Engineer: This site on cytochrome P460 mixes greasy side chains with charges of both signs, spread over helices, strands and loops. How does a nanobody cover the former without stranding the latter away from water?

The target is: MKTTLPVSPTSRAQAPGAPQAKRNRFGSIGAASLLACAIGFTPALHAKEIAVGDGSFKCLNDMVKVRHFYVDNLLGNRAATIKVAERGKGKYPPGSVVQLIPGEVMVKHPDGFNPATRDWEFFELDVSKDGSRIRRRGFVDVVNRFGGNCFACHAKARPEFDMVCEIDHGCDPIPITRRMLAALQKTDPRCSAPAALADDDRLALKELDEVLKTMTMPAGPK

The starting nanobody is: QVQLQESGGGLVQAGGSLRLSCTTSGFFPNEGVGSWFRQAPGEEREFVGAIDTNLGTTDYADSVKGRFTISRDNAKNTFYLQMNSLKTEDTAVYYCAKSLVTDDPRDPSEWSYWGQGTQVTVSS

Predicted starting complex, target first:
């Protein structure tokens, strides 16, 4: 499971490979820069960024649940993402969306787009009845609502798990139980039909409130 | 850590209006349930109203029904208490509160997170 870590937020420049300047150095035609393109060299291949906006993220009930988290694919290849998620190891295909709770999500970009994060981008969302709004996004510098750095925690997953944290994947444990997570997932305000909260769900949410009162983040602002 | 901060209190003449804001930060700024309570000197904390974001329902104390309205602005992580037709007996410190869930929103012990309070004084 994803762990909130007492790590300093890491501020890093995004990969400058936002390759869509269209403009590569100074033009998009044959990737020309200026001077002479009768020369037969090939521009470096740029991994295409997946367009991600507020509308990319939806109610958890419209995604596919795998064990304790939810998956989707923004490029339409949902079956491939499900197969990796169900296997519990291996490389997630481009377009994969992996989400545990409504406010935090990660998206896989095409191979090579950002090797430092194995092509995963992390997002913090504000969710409501009106849908999702991206509050923060990035590769190495997103700090979640608990003060933990998303990349720092997910990078601890052993390589075969492709930065996805589950029990025994190498990520630090978190003090939030599976019952608490399941109950929290039912509260997703983006879902049009209100989730029924059983008595055990309500108890789990009250316990989560107590855990959140005592949870400490040793580095970062209060 | 969930933190709540009230603002918008002050002095107002009877019959006037005032809008309080509760800005939320931390784990669940827009999720769960929110409420307003108030406390006059020498009295116990009194329920004013609540909003349940999953059901979209509101509940109000009888003493404020028709005069007070709770609303939210999720883009600002804020919920509001609009107070109209204010009376001198509305004078109190107003507190906002939040929880992921409540079974009885009128019970102060059901609320996990509290603001520090903002004074509202209604002069005659």
């Amino acid at each position: 499971m994803k762990t909130t870590l007492p790590v300093s937020p890491t501020s890093r420049a995004q990969a400058p490979g936002a390759p869509q300047a269209k403009r590569n150095r100074f033009g998009s035609i044959g990737a020309a820069s200026l001077l002479a393109c009768a020369i037969g060299f090939t521009p470096a291949l740029h991994a295409k960024e997946i367009a991600v906006g507020d509308g990319s993220f939806k109610c958890l009930n419209d995604m596919v649940k795998v064990r304790h988290f939810y998956v989707d694919n923004l490029l339409g290849n949902r079956a491939a993402t499900i197969k990796v998620a169900e296997r519990g190891k291996g490389k997630y295909p481009p377009g994969s969306v992996v989400q545990l709770i409504p406010g935090e999500v990660m998206v896989k970009h095409p191979d090579g787009f950002n090797p430092a994060t194995r092509d995963w981008e992390f997002f913090e969302l504000d969710v409501s009845k009106d849908g999702s709004r991206i509050r923060r996004r990035g590769f190495v510098d997103v700090v979640n609502r608990f003060g933990g750095n998303c990349f720092a925690c997910h990078a601890k997953a052993r390589p075969e798990f492709d930065m996805v944290c589950e029990i025994d994947h190498g990520c630090d444990p978190i003090p939030i139980t599976r019952r608490m997570l399941a109950a929290l997932q039912k509260t997703d305000p983006r879902c049009s039909a209100p989730a029924a909260l059983a008595d055990d769900d309500r108890l789990a949410l009250k316990e989560l409130d107590e855990v959140l009162k005592t949870m400490t983040m040793p580095a970062g602002p209060k | 850590q969930v933190q709540l901060q009230e603002s918008g209190g002050g002095l107002v003449q009877a019959g006037g209006s005032l809008r309080l804001s509760c800005t939320t930060s931390g784990f669940f700024p827009n999720e769960g349930v929110g409420s307003w309570f108030r406390q006059a000197p020498g009295e116990e904390r009194e329920f004013v109203g609540a909003i349940d974001t999953n059901l979209g329902t509101t509940d109000y104390a009888d003493s404020v029904k028709g005069r007070f309205t709770i609303s939210r602005d999720n883009a600002k992580n804020t919920f509001y208490l609009q107070m109209n037709s204010l009376k001198t007996e509305d004078t109190a410190v107003y507190y906002c509160a939040k929880s992921l869930v409540t079974d009885d929103p009128r019970d102060p012990s059901e609320w996990s997170y509290w603001g520090q309070g903002t004074q509202v004084t209604v002069s005659s």

Analyst: Ranking variants against the working design, the best so far, addresses that. All structures and outcomes here are computed, and none comes from an assay. Numbering runs sequentially along each chain, not by an antibody scheme.

Engineer: What does L100W do in the binder's CDR3?

Analyst: It is predicted to destabilize the complex greatly. L100 rests against the target's helical L205, L208 and D209, and its backbone hydrogen-bonds to D209. Tryptophan may be too bulky there, but it yields no reliable pose to inspect.

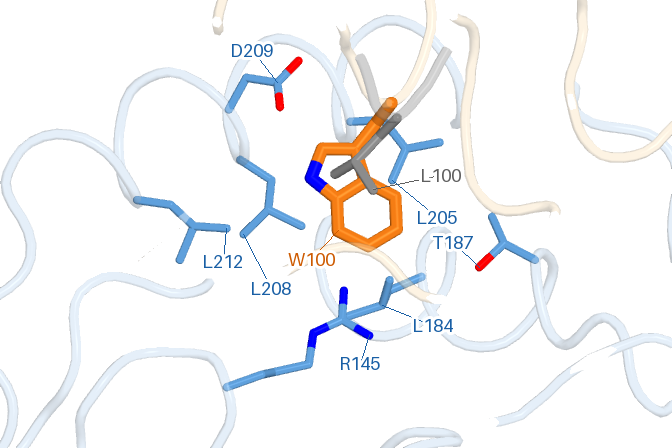
L100W, with the old side chain gray, the new one orange and target residues blue, including L205, L208 and D209. Throughout, dashed lines are the polar contacts of just the one model drawn; only those that persist from model to model count as bonds in the text.

Engineer: And V101Y/D103Y, in the same loop?

Analyst: The calculation disfavors the pair. V101 lies against target R202 and L205, while D103 forms salt bridges with R202 and K206. The new pose is uncertain. Losing the negative charge plausibly hurts, though neither swap is isolated.

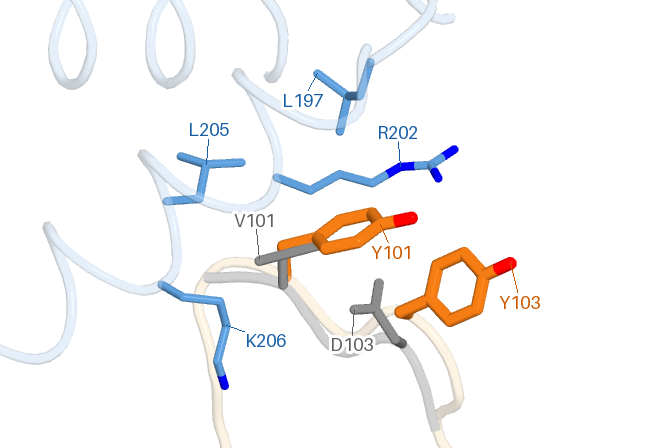
V101Y/D103Y beside target R202, L205 and K206.

Engineer: What about N54I/L100H, spanning CDR2 and CDR3?

Analyst: The predicted effect is negative. N54 only grazes target K129 and T187, and the variant has no dependable pose. Polar histidine may suit the target's leucines poorly, but N54I could share the blame.

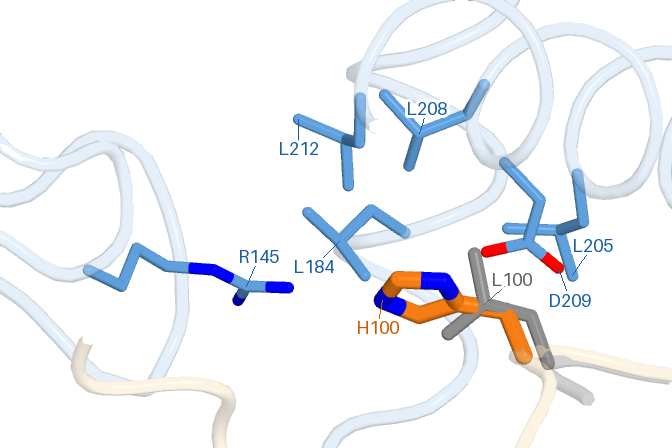
L100H among target L205, L208, D209 and L212.

Engineer: How does T102V fare in CDR3?

Analyst: It is predicted to boost binding greatly, and becomes the working design. Both residues hydrogen-bond to target R202 through the backbone, so that bond needs no hydroxyl. Framework N74 gains a hydrogen bond to target D130. Valine may shape the loop better, but the local contacts don't explain so large a gain.

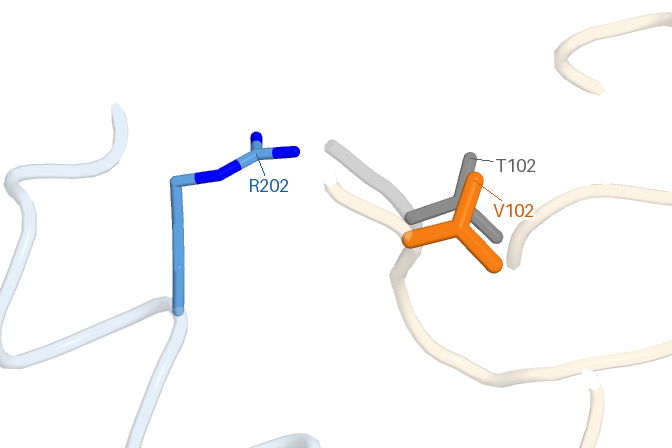
T102V next to target R202.

Engineer: What happens with P29N in CDR1?

Analyst: It is predicted to diminish binding. Proline skims target D126 and R145, asparagine only R145. The binder shifts, separating its E31 from target V127 and its N74 from target S128 and D130. Proline's rigidity may help position the loop in this background.

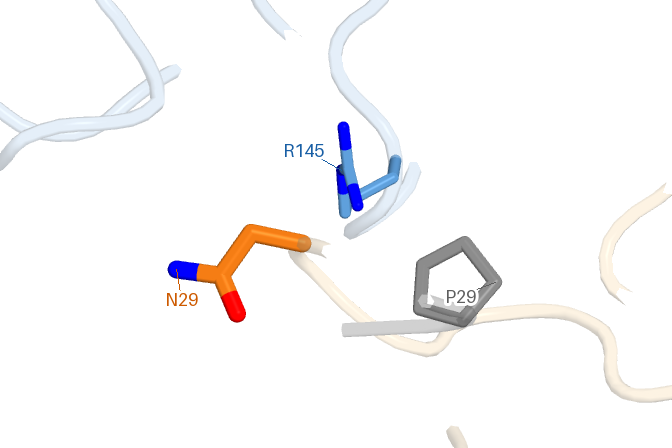
P29N near target R145, with the old binder laid onto the new pose.

Engineer: And S112K in CDR3?

Analyst: The calculation strongly disfavors it. Serine sits against target D209. Lysine keeps that contact and adds a salt bridge to target E210, but the binder's Y113 loses packing and a hydrogen bond with D209. The new charge pair apparently cannot repay disturbing its neighbor.

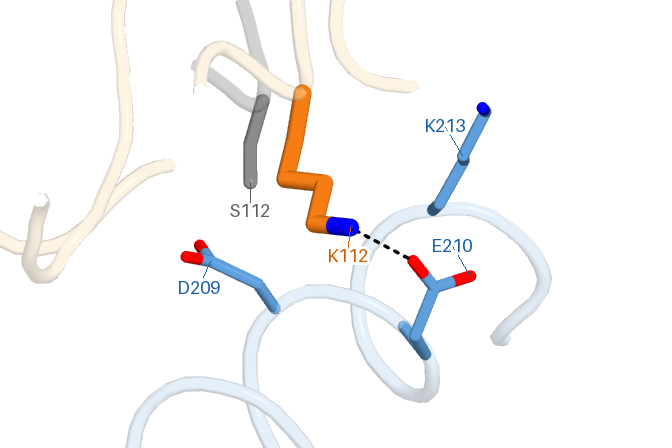
S112K with target D209, E210 and K213.

Engineer: What comes of G26N/N30D in CDR1?

Analyst: The predicted effect is strongly negative. Position 26 brushes target R145 either way. N30 lies against target S128, whereas D30 meets V127 and hydrogen-bonds to its backbone. The pose moves, taking binder F27 off target R145 and F146, and binder E31 off V127. Lost aromatic packing may be the cost, with either swap responsible.

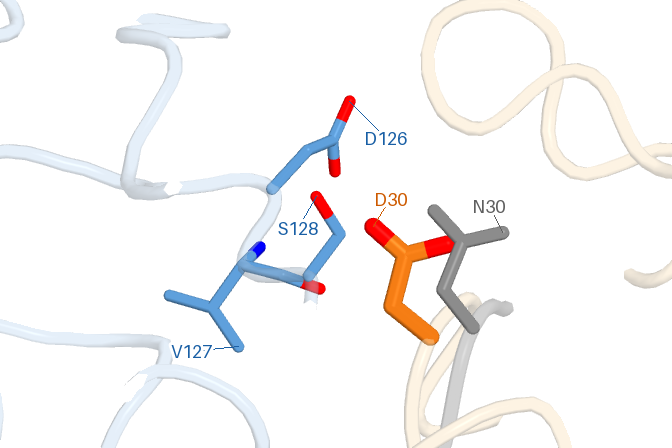
N30D alongside target D126, V127 and S128.

Engineer: How about P29N/T53I, across CDR1 and CDR2?

Analyst: Together they are predicted to stabilize the complex greatly, and both join T102V in the working design. N29 only grazes target D126 and R135, and position 53 has no lasting target contact before or after. Binder F27, however, trades target R145 for G147, M215 and M217, while binder E31 leaves V127. Flexible, nonpolar methionines suit an aromatic ring.

Since P29N alone is disfavored, T53I makes the difference here, perhaps by altering packing within the nanobody. Whether I53 needs N29 remains open.

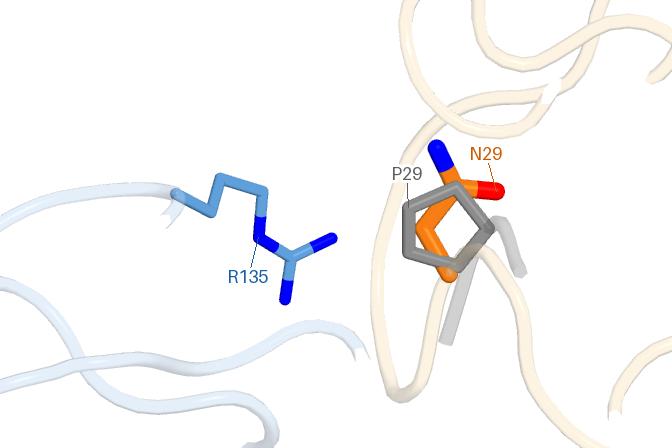
P29N near target R135, with the old binder overlaid on the new pose.

Engineer: What does S112Y do in CDR3?

Analyst: It is predicted to diminish binding sharply. Serine hydrogen-bonds to target D209. Tyrosine instead bonds to the backbone of K206 and spreads over D209, E210 and K213. Farther off, binder F27 leaves target T216, and binder F28 and N54 lose backbone bonds with target R145 and K129, respectively. Taken with lysine, this suggests the position needs something small.

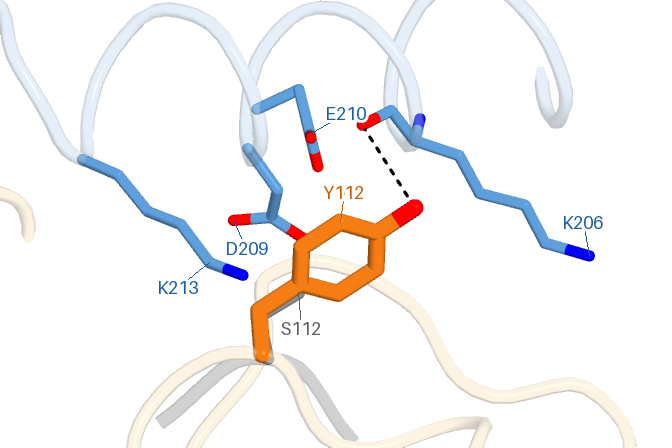
S112Y amid target K206, D209, E210 and K213.

Engineer: And G34I in CDR1?

Analyst: That design is disfavored by the calculation. Neither residue touches the target consistently, so the contacts offer no explanation. The nanobody's own fold may lack room for isoleucine.

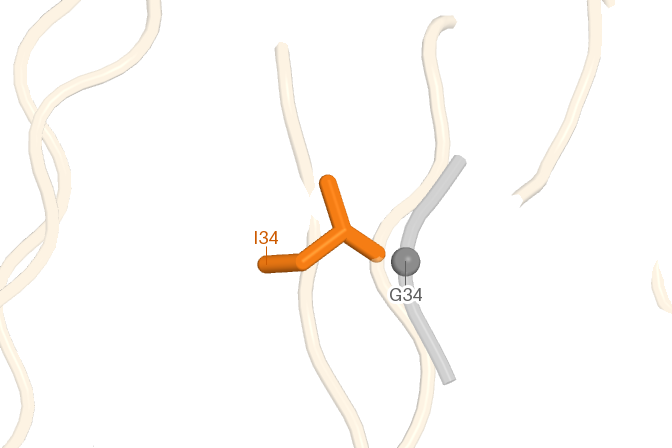
G34I, with no target residue close enough to draw.

Engineer: What about G26R/E110D, in CDR1 and CDR3?

Analyst: The pair is predicted to destabilize the complex severely. Position 26 exchanges a glancing contact with target M217 for one with R145, and the shorter D110 retains the salt bridge to target K206. As the binder shifts, its L100 gains target L205 and its S112 backbone bonds to K213, but its F27 loses M215, T216 and M217. That loss probably outweighs the gains, though I cannot assign it to one swap.

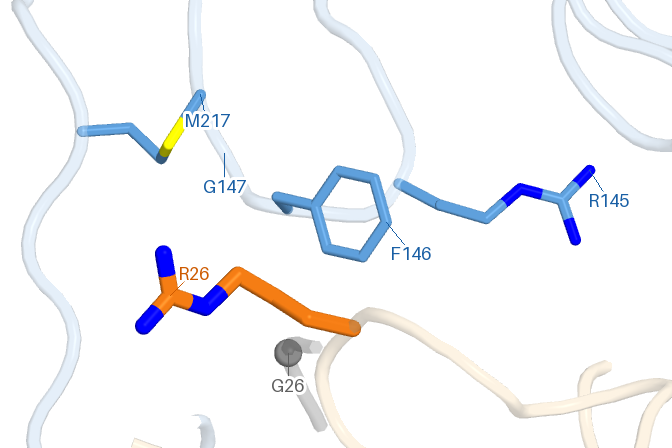
G26R with target R145, F146, G147 and M217.

Engineer: How does S99I compare, in CDR3?

Analyst: Its predicted effect is large and negative. Both residues hardly reach target D209, yet the pose changes. Binder F28 loses its backbone bond with target R145, N30 its packing against target D126, and E110 its salt bridge to target K206. A branched side chain may distort the base of the loop.

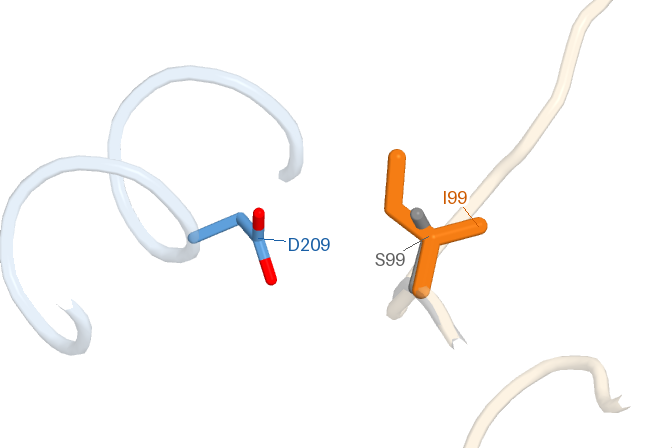
S99I near target D209.

Engineer: And G34I/S99A, in CDR1 and CDR3?

Analyst: This combination is predicted to diminish binding. I34 again has no steady target partner, and A99, like serine, skims target D209. The binder's S112 gains a backbone hydrogen bond to target K213, which doesn't explain a loss. G34I is disfavored alone, so alanine fails to rescue it, but its own effect is unclear.

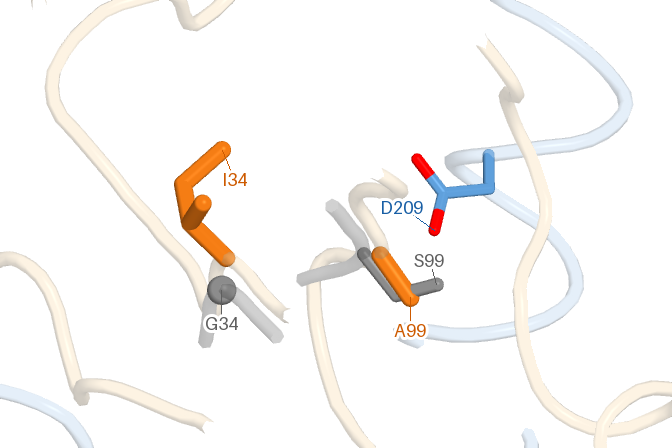
G34I/S99A, shown with target D209.

Engineer: What happens with N54G in CDR2?

Analyst: The calculation favors it, and it enters the working design. Asparagine's hydrogen bond to the backbone of target V127 and its packing against P189 disappear, while the backbone pairing with target K129 survives. Lost contacts don't explain a gain, but glycine may permit that pairing with less strain.

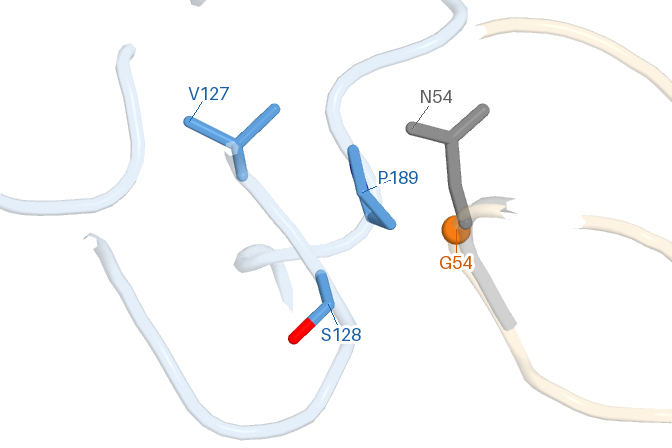
N54G beside target V127, S128 and P189.

Engineer: Which design ranks highest overall?

Analyst: The one carrying P29N/T53I/N54G/T102V. The calculation strongly favors it over the start, and its interface is predicted with confidence.

Its sequence is: QVQLQESGGGLVQAGGSLRLSCTTSGFFNNEGVGSWFRQAPGEEREFVGAIDIGLGTTDYADSVKGRFTISRDNAKNTFYLQMNSLKTEDTAVYYCAKSLVVDDPRDPSEWSYWGQGTQVTVSS

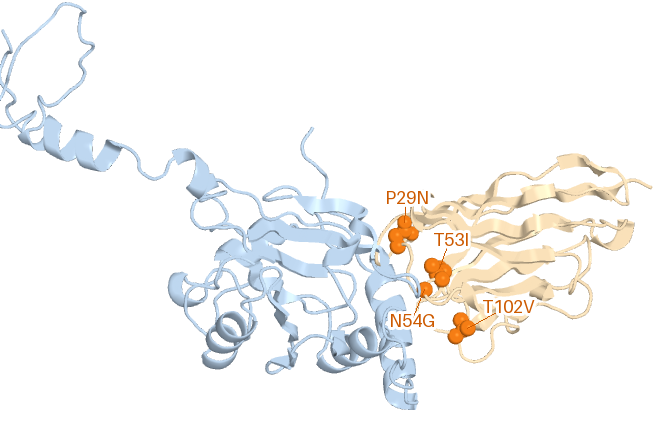
The whole final complex, target pale blue and binder pale orange, with side chains that differ from the start as orange spheres.

Engineer: So what does this target want from a binder?

Analyst: The predictions favor aromatic rings in CDR1, with F27 and F28 covering target F146 and L212, and F27 reaching M215 and M217. Beside them, binder N30 hydrogen-bonds to target D126, and acidic E31 pairs with target R145.

In CDR3, they favor aliphatic L100 and V101 against target L208 and L205, an acid at 103 for target R202 and K206, and small, polar S112 with Y113 bonding to target D209. Valine at 102 and glycine at 54 are preferred where the binder's backbone does the bonding, as is I53 together with N29.

They argue against tryptophan at 100, long or bulky residues at 112, isoleucine at 34 or 99, and swaps that gain a local contact while pulling F27, F28 or Y113 from their partners.